The target is UPF0301 protein F4039_03150 from a Gammaproteobacteria bacterium, with the sequence: MLTELNLINQFLVALPVQVNTYFEDTVTFLVHHGDEGSMGFVINRPTPVRIDDVLIQAELTPNTESDAVILEGGPVSRTSPTIIHTDDFNTEGTFEIANDLSCTSELRDGDIMHFLRALAEGKGPTHYLFFLGYAGWAPQQLEDELETNSWITCPADLQILFNEPYESRFQQIVSDIGIDFDRMGPTSGSA

The binder is a 118-residue nanobody, numbered sequentially along its chain, and starts as: QVQLVESGGGLVQPGGSLRLSCAASGFLFILSLMIWVRQAPGKGPEWIAYIHLDSTTFRDDSTKGRFTISRDNAKNTLYLQMTSLKPEDTALYYCARLSYNGDEIDYRGPGTQVTVSS

Predicted complex (target, then binder):
């Protein structure tokens, strides 16, 4: 059903029309795109909550080598947890996004403890991002927004997803694909 | 298992101040969206303020900036600092945890009574 336009495993880069919206200066990683709509996670909005602080509160041993923080994934379901991670972790809610990349969503309060214990025991995924909240689009909404120059897409890059500092992800992607925002204004156009 | 216990209420004169505390246990407080609600006699519940895990706060204008919500994640404690108290602030005050969507309360405490009277 997604064969003509496959946006799974793509970055959505907010274009200047998004100024003064929730999505201003965001990069969103799409994990689902279909007839029922689309779902993704903003990857460049860290919160001040470190994963080690969550482990400490859960009375688990923190990983002293990690600076990982909880990310604000989007404006929907503001405290609903989702993990994007490498394939070396799997649970009931896990589905594959791409080769070597999976998404585990809909963690219940008790199921969050399962992931946290796995991290503390060294059995968690090698790379992960922990989100609270997500971005969602109704059927046809994202496609319409692409036609009105609200976003530009590019293939996701695992180095950016897991290794680029959160604050530099937007500018790194913009630089990599050569976007000229002055030409992306409301009057530059596909119509 | 999930517990929220409020304290710090009592009788106070108009113009006075109180600091309410809410001790939380049985859940990952640090990941939770927390709220203070009050209910005056004969009235429905009134959402006063809520606080996100990043300490971003949202307040109801009815308190006109006199109440400040805060949290201490290391102590699993939510606070409401009330100043310039008025008789119309008399109510049962309780803390609560919001659902993942942030649109309904899924756990609340028994509350602490605040009475503002000369």
């Amino acid at each position: 059903m997604l064969t003509e336009l496959n946006l799974i495993n793509q970055f959505l880069v907010a274009l200047p029309v998004q100024v003064n919206t929730y999505f201003e200066d965001t990069v969103t990683f799409l994990v689902h795109h279909g007839d029922e709509g689309s779902m993704g996670f903003v990857i460049n909005r860290p919160t001040p909550v470190r994963i080690d602080d969550v482990l400490i509160q859960a009375e688990l041993t923190p990983n002293t080598e990690s600076d990982a923080v909880i990310l604000e994934g989007g404006p929907v379901s503001r405290t609903s947890p989702t993990i994007i991670h490498t394939d070396d972790f799997n649970t009931e809610g896990t589905f594959e996004i791409a080769n070597d990349l999976s998404c585990t969503s809909e963690l219940r309060d008790g199921d969050i403890m399962h992931f946290l214990r796995a991290l503390a025991e060294g059995k968690g995924p090698t790379h992960y991002l922990f989100f609270l909240g997500y971005a969602g689009w109704a059927p046809q909404q994202l496609e319409d927004e692409l036609e009105t120059n609200s976003w530009i897409t590019c293939p996701a890059d695992l180095q950016i997803l897991f290794n680029e500092p959160y604050e530099s992800r937007f500018q790194q992607i913009v630089s990599d694909i050569g976007i000229d925002f002055d030409r992306m204004g409301p009057t530059s156009g596909s119509a | 298992q999930v517990q929220l216990v409020e304290s710090g209420g009592g009788l106070v004169q108009p113009g006075g101040s109180l600091r309410l505390s809410c001790a939380a246990s049985g859940f990952l407080f640090i990941l939770s969206l927390m709220i203070w609600v009050r209910q005056a006699p004969g009235k429905g519940p009134e959402w006063i303020a809520y606080i996100h895990l990043d300490s971003t706060t949202f307040r109801d204008d009815s308190t006109k900036g006199r109440f400040t919500i805060s949290r201490d994640n290391a102590k699993n404690t939510l606070y409401l600092q009330m100043t310039s108290l008025k008789p119309e602030d008399t109510a049962l005050y309780y803390c609560a945890r919001l659902s993942y969507n942030g649109d309904e309360i899924d756990y609340r405490g028994p509350g602490t009574q605040v009475t503002v009277s000369s």

The target site combines a helix carrying D53, V54, Q57 and A58, nearby hydrophobic residues including V49 and L132, and a polar loop spanning S77 to S80. Initially, the binder's CDR1 meets the helix, CDR2 the hydrophobic patch and CDR3 the polar loop. Every structure and outcome here comes from a prediction model rather than a laboratory measurement. Each candidate modifies the reference, the best binder design so far.

The first candidate is T56->S + Y100->S. Binder T56 has no steady contact, while Y100 lies against target T79, S80 and P81 and hydrogen-bonds to R78, T79 and L107. The result is a better predicted binder and becomes the reference. S100 touches target S77 and keeps the backbone bond to R78, while binder H52 gains a bond to the same arginine's backbone. Since S56 makes no steady contact, a closer fit at position 100 is the likelier explanation.

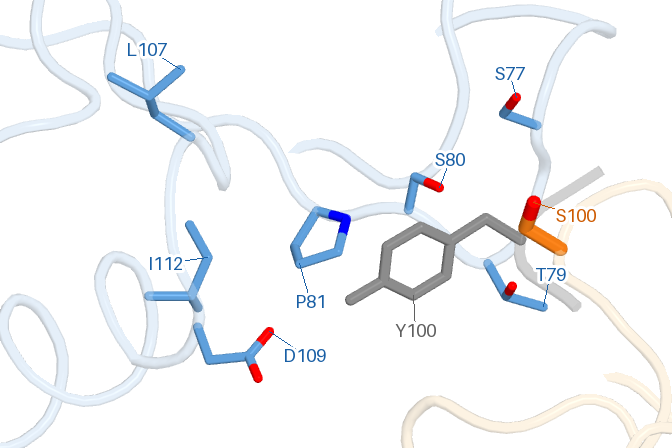
Y100->S beside target S77, T79, S80 and P81, with the old side chain gray, the new one orange and target residues blue. Each close-up shows one of several predicted models, with close polar atoms joined by dashes; the description keeps to bonds found in a majority of the models.

In L31->A + H52->I, the outgoing leucine touches target V54 and F130, and the histidine touches R78 and T79. This is a poorer predicted binder. A31 contacts only target L132, and I52 keeps the packing but loses the hydrogen bond to target R78. Either loss could matter.

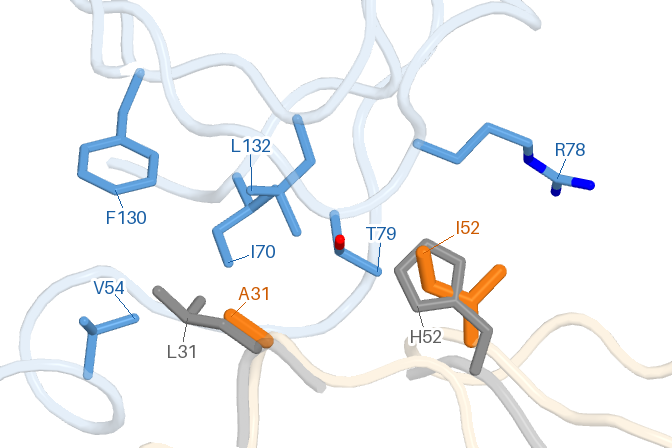
L31->A + H52->I with target V54, R78, T79, F130 and L132.

I30->H + L31->Q + D54->M alters both CDR1 and CDR2. I30 rests on target V49, D53, V54 and Q57, L31 on V54 and F130, and binder D54 grazes target P48. A far poorer predicted binder results, with no reliable placement on the target. Burying polar groups against the hydrophobic patch may be costly.

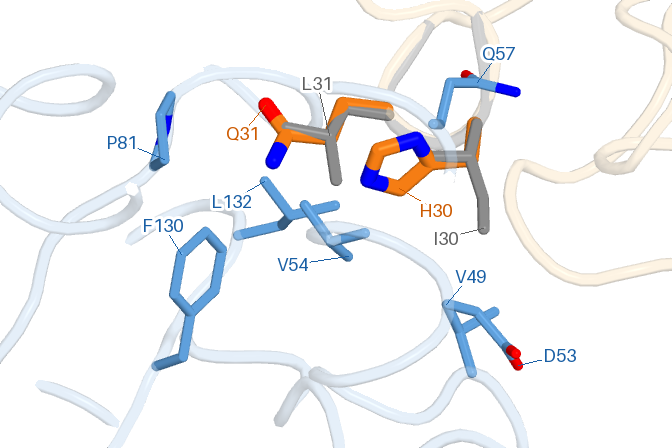
I30->H + L31->Q overlaid on the reference pose, near target V49, V54, Q57 and F130.

I30->L + S100->R replaces the isoleucine on the target helix and the serine beside target S77 and R78. The candidate is a far poorer predicted binder. L30 retains the same partners, while R100 bonds to target T79 and forms a salt bridge with D109, but loses the serine's contacts. The new bonds apparently fail to compensate, although the altered branching at 30 may also hurt.

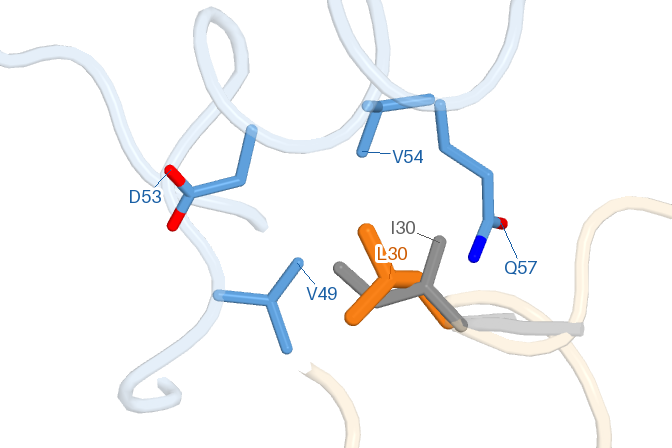
I30->L against target V49, D53, V54 and Q57.

I30->L + D54->F + S100->W changes those same helix and loop contacts, plus the aspartate near target P48. It too is a far poorer predicted binder, and its pose is uncertain. The large aromatic rings may crowd the interface, but no contacts are available to confirm this.

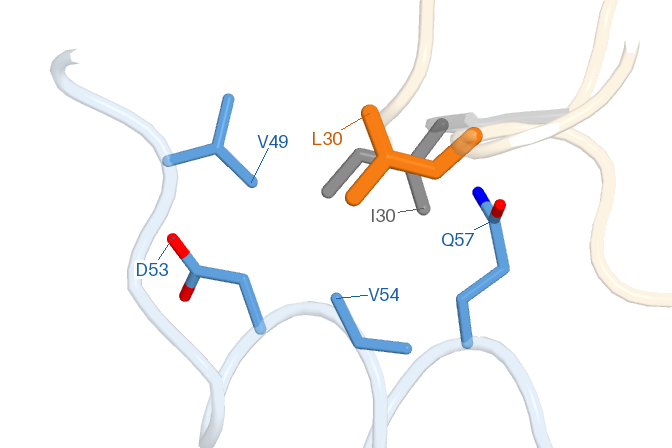
I30->L with target V49 and helix residues D53, V54 and Q57.

Next comes F29->Y + L53->T + D54->N. The F29 backbone bonds to target Q57, L53 touches target T47 and V49, and D54 lies near target P48. These substitutions give a poorer predicted binder. Y29 and N54 behave like their predecessors, but T53 shifts to target L132. Binder H52 loses its bond to target R78 and binder L33 its packing on target T79, suggesting a disturbed fit along the polar loop.

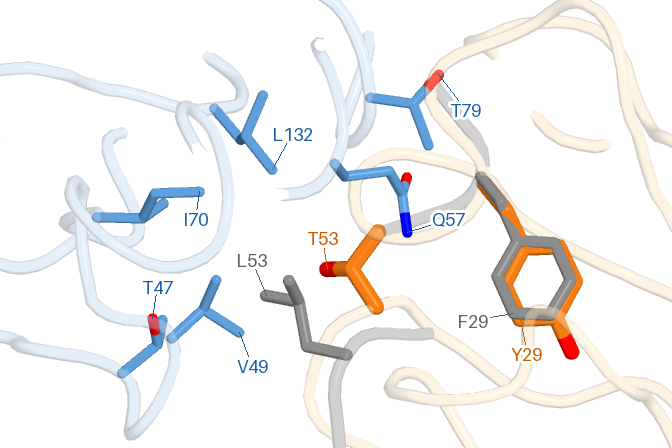
L53->T + F29->Y with target T47, V49, Q57 and L132.

F29->Y + I30->P + L33->T changes the residues whose backbones bond to target Q57, along with the leucine against target T79. The predicted binder is poorer. Both bonds disappear, P30 touches only Q57, and T33 scarcely reaches T79. Proline, which restricts the backbone and lacks an amide hydrogen, plausibly distorts CDR1.

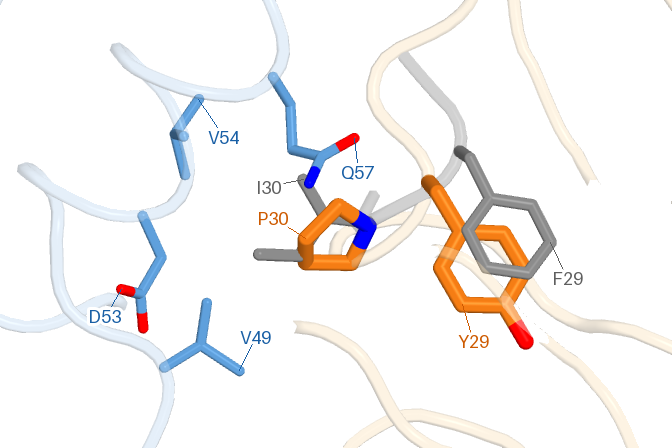
I30->P + F29->Y beside target V49, D53, V54 and Q57.

L31->Q + N101->L replaces the leucine on target V54 and F130 and the asparagine hydrogen-bonded to target S77. This yields a far poorer predicted binder that has no dependable pose. The chemistry looks mismatched at both positions, with an amide facing hydrophobic residues and a hydrocarbon facing serine.

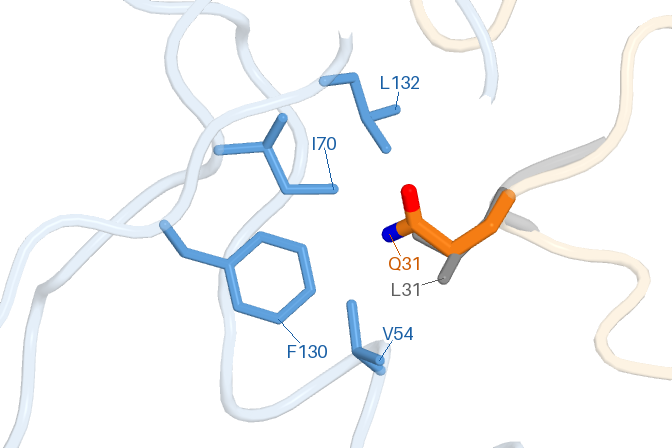
L31->Q overlaid on the reference pose, near target V54, I70, F130 and L132.

In L31->F + L33->K, the first leucine contacts target V54 and F130 and the second target T79. The pair makes a far poorer predicted binder, which cannot be placed with confidence. Phenylalanine may be the wrong shape for the patch, and lysine may bury an unpaired charge.

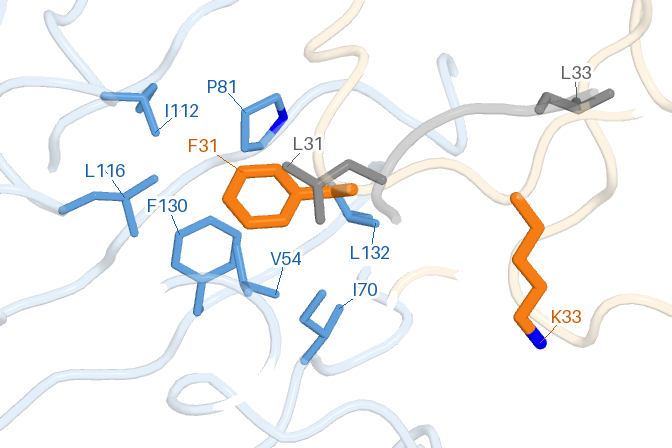
L31->F + L33->K among target V54, P81, F130 and L132.

L53->G + S99->D + N101->D removes the side chain on target T47 and V49, and changes residues that graze target T79 and bond to S77. A better predicted binder emerges, and all three substitutions are carried forward. D101 preserves the bonds to target S77, while G53 and D99 make only marginal contact. Binder D54 now rests on target T47, despite the like charge of target E72 nearby. Glycine may let CDR2 settle differently, but no substitution can be credited alone.

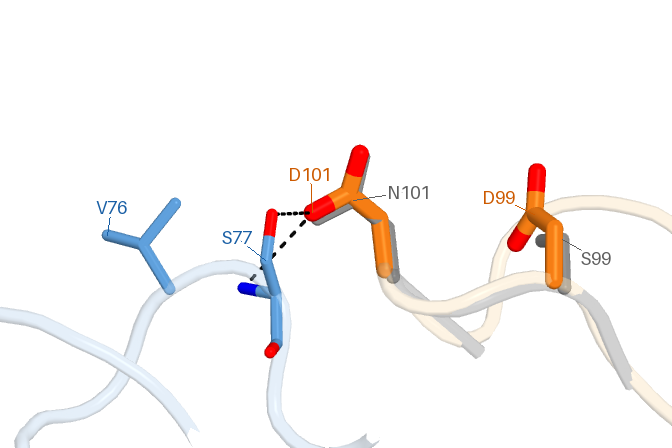
N101->D + S99->D near target V76 and S77.

H52->Y + D54->L replaces the histidine bonded to target R78 and the aspartate on target T47. It proves a poorer predicted binder. Y52 keeps the bond, but L54 finds no steady partner and binder L31 leaves target V54. The lost packing may outweigh any relief of charge repulsion.

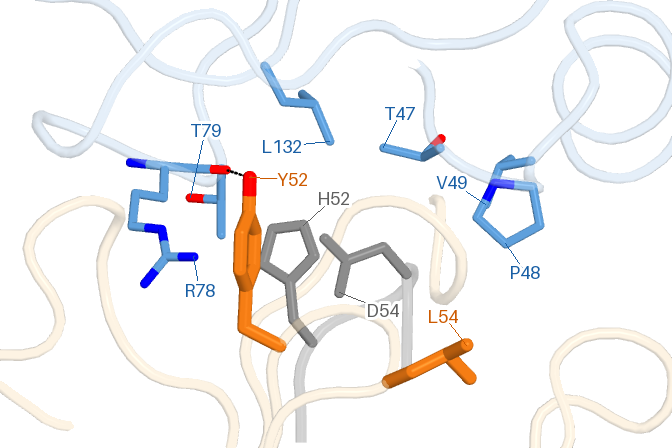
H52->Y + D54->L with target T47, P48, R78 and T79.

For L33->D + D54->S, the original residues brush target T79 and rest on target T47, respectively. The outcome is a far poorer predicted binder. D33 and S54 pack against those same partners, so the contacts do not explain the decline.

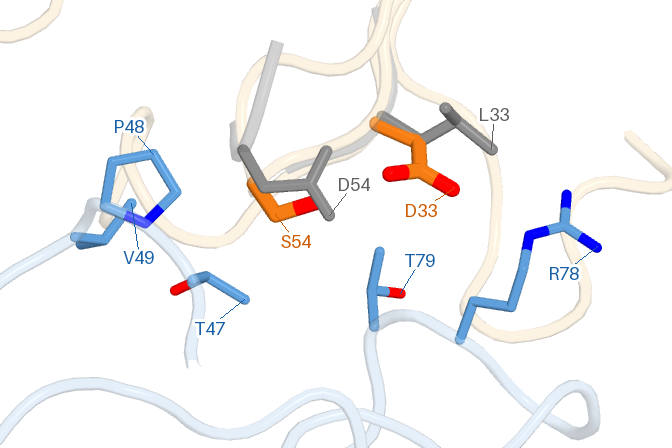
D54->S + L33->D near target T47, P48, R78 and T79.

G53->L + S100->Y + D101->N restores starting residues where the reference grazes target V49 and bonds to R78 and S77. This combination is a far poorer predicted binder. L53 regains hydrophobic packing and Y100 reaches target P81 and L107, but positions 100 and 101 lose their bonds to R78 and S77. Those bonds seem to matter more than added bulk.

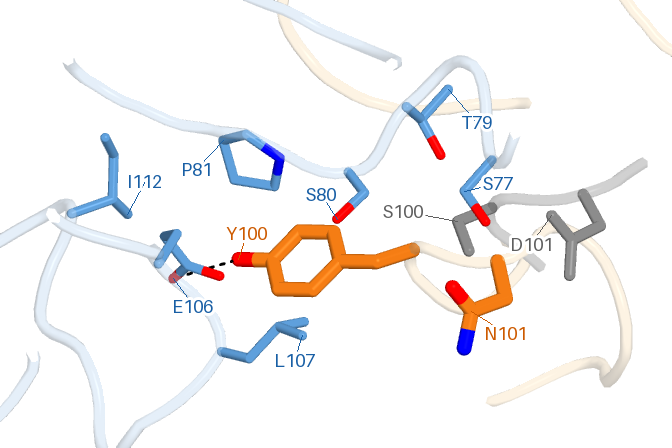
S100->Y + D101->N with target S77, T79, P81 and L107.

I30->M + S56->G changes the isoleucine on target V49 and the helix, and a serine just reaching target R78. The predicted binder is far poorer. M30 holds the helix but loses V49, G56 has no steady contact, and binder D54 leaves target T47. Methionine may fit less snugly, or glycine may loosen CDR2.

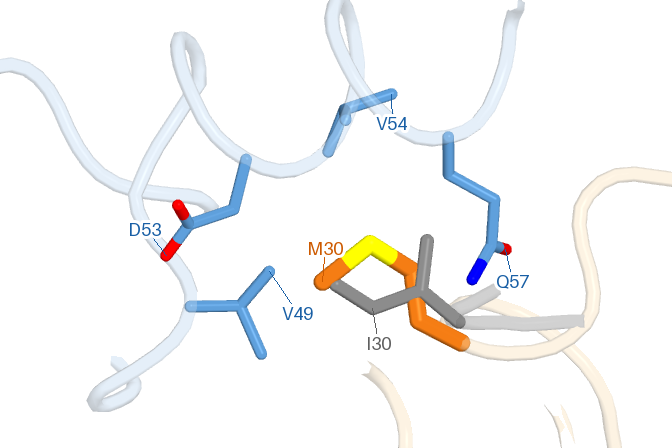
I30->M beside target V49, D53, V54 and Q57.

S55->G + T57->I + I105->L involves binder residues without steady target contacts. It gives a better predicted binder and becomes the reference. The new residues also lack steady contacts, so any benefit is presumably indirect, perhaps through loop shape.

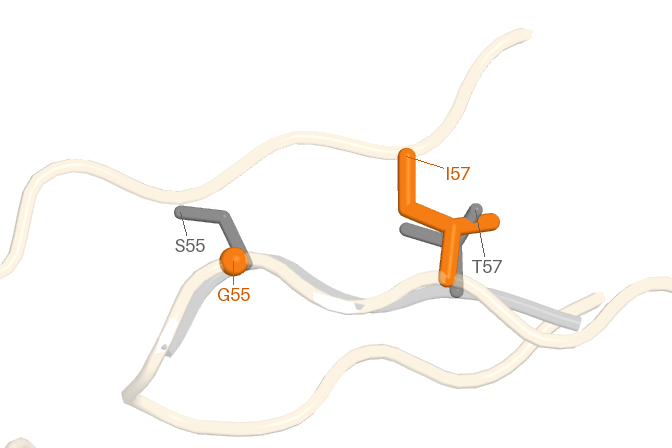
S55->G + T57->I, with no target residue close enough to draw.

F29->Y + L31->I + D101->L replaces residues that respectively bond to target Q57, touch V54 and L132, and bond to S77. Against the reference, it is a far poorer predicted binder. Y29 keeps its backbone bond, but I31 loses target V54 and L101 only skims target V76 and S77. Lost packing and hydrogen bonds probably both contribute.

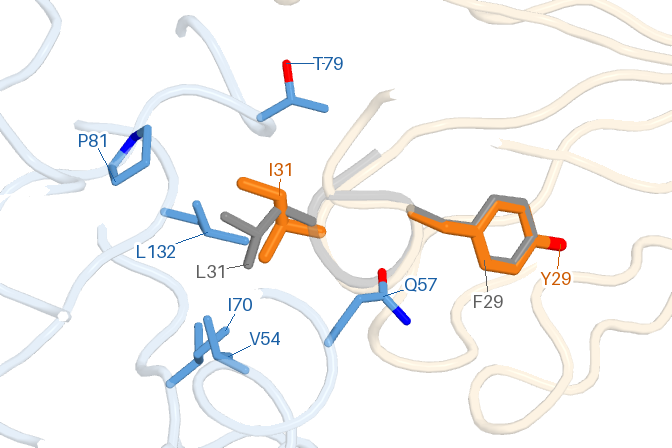
L31->I + F29->Y with target V54, Q57 and L132.

The best design carries L53->G + S55->G + T56->S + T57->I + S99->D + Y100->S + N101->D + I105->L. It is a far better predicted binder than the start, with a confidently modelled interface and the sequence: QVQLVESGGGLVQPGGSLRLSCAASGFLFILSLMIWVRQAPGKGPEWIAYIHGDGSIFRDDSTKGRFTISRDNAKNTLYLQMTSLKPEDTALYYCARLDSDGDELDYRGPGTQVTVSS

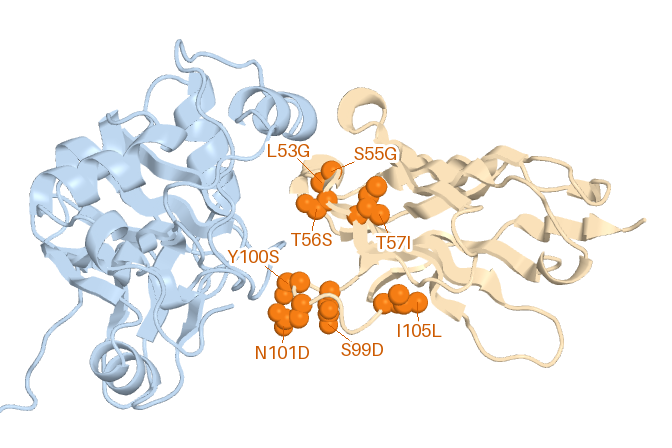
The final complex, with the target pale blue, the binder pale orange and side chains that differ from the start as orange spheres.

At the target helix and hydrophobic patch, the predictions favor aliphatic binder residues: L28, I30 and L31. Target Q57 also takes hydrogen bonds from the backbones of binder F29, I30 and N73, and from N76. At the polar loop, they favor binder H52 and a small serine at 100, both bonding to the target R78 backbone, and a hydrogen-bonding residue such as aspartate at 101 facing target S77. Glycine at binder position 53 is compatible with keeping D54 against target T47.

The predictions disfavor bulky residues at binder position 100, leucine at 101, polar or charged residues at 33, and the tested replacements of I30, L31, H52 and D54, even conservative ones. Because the substitutions come in groups, each of these preferences remains an inference.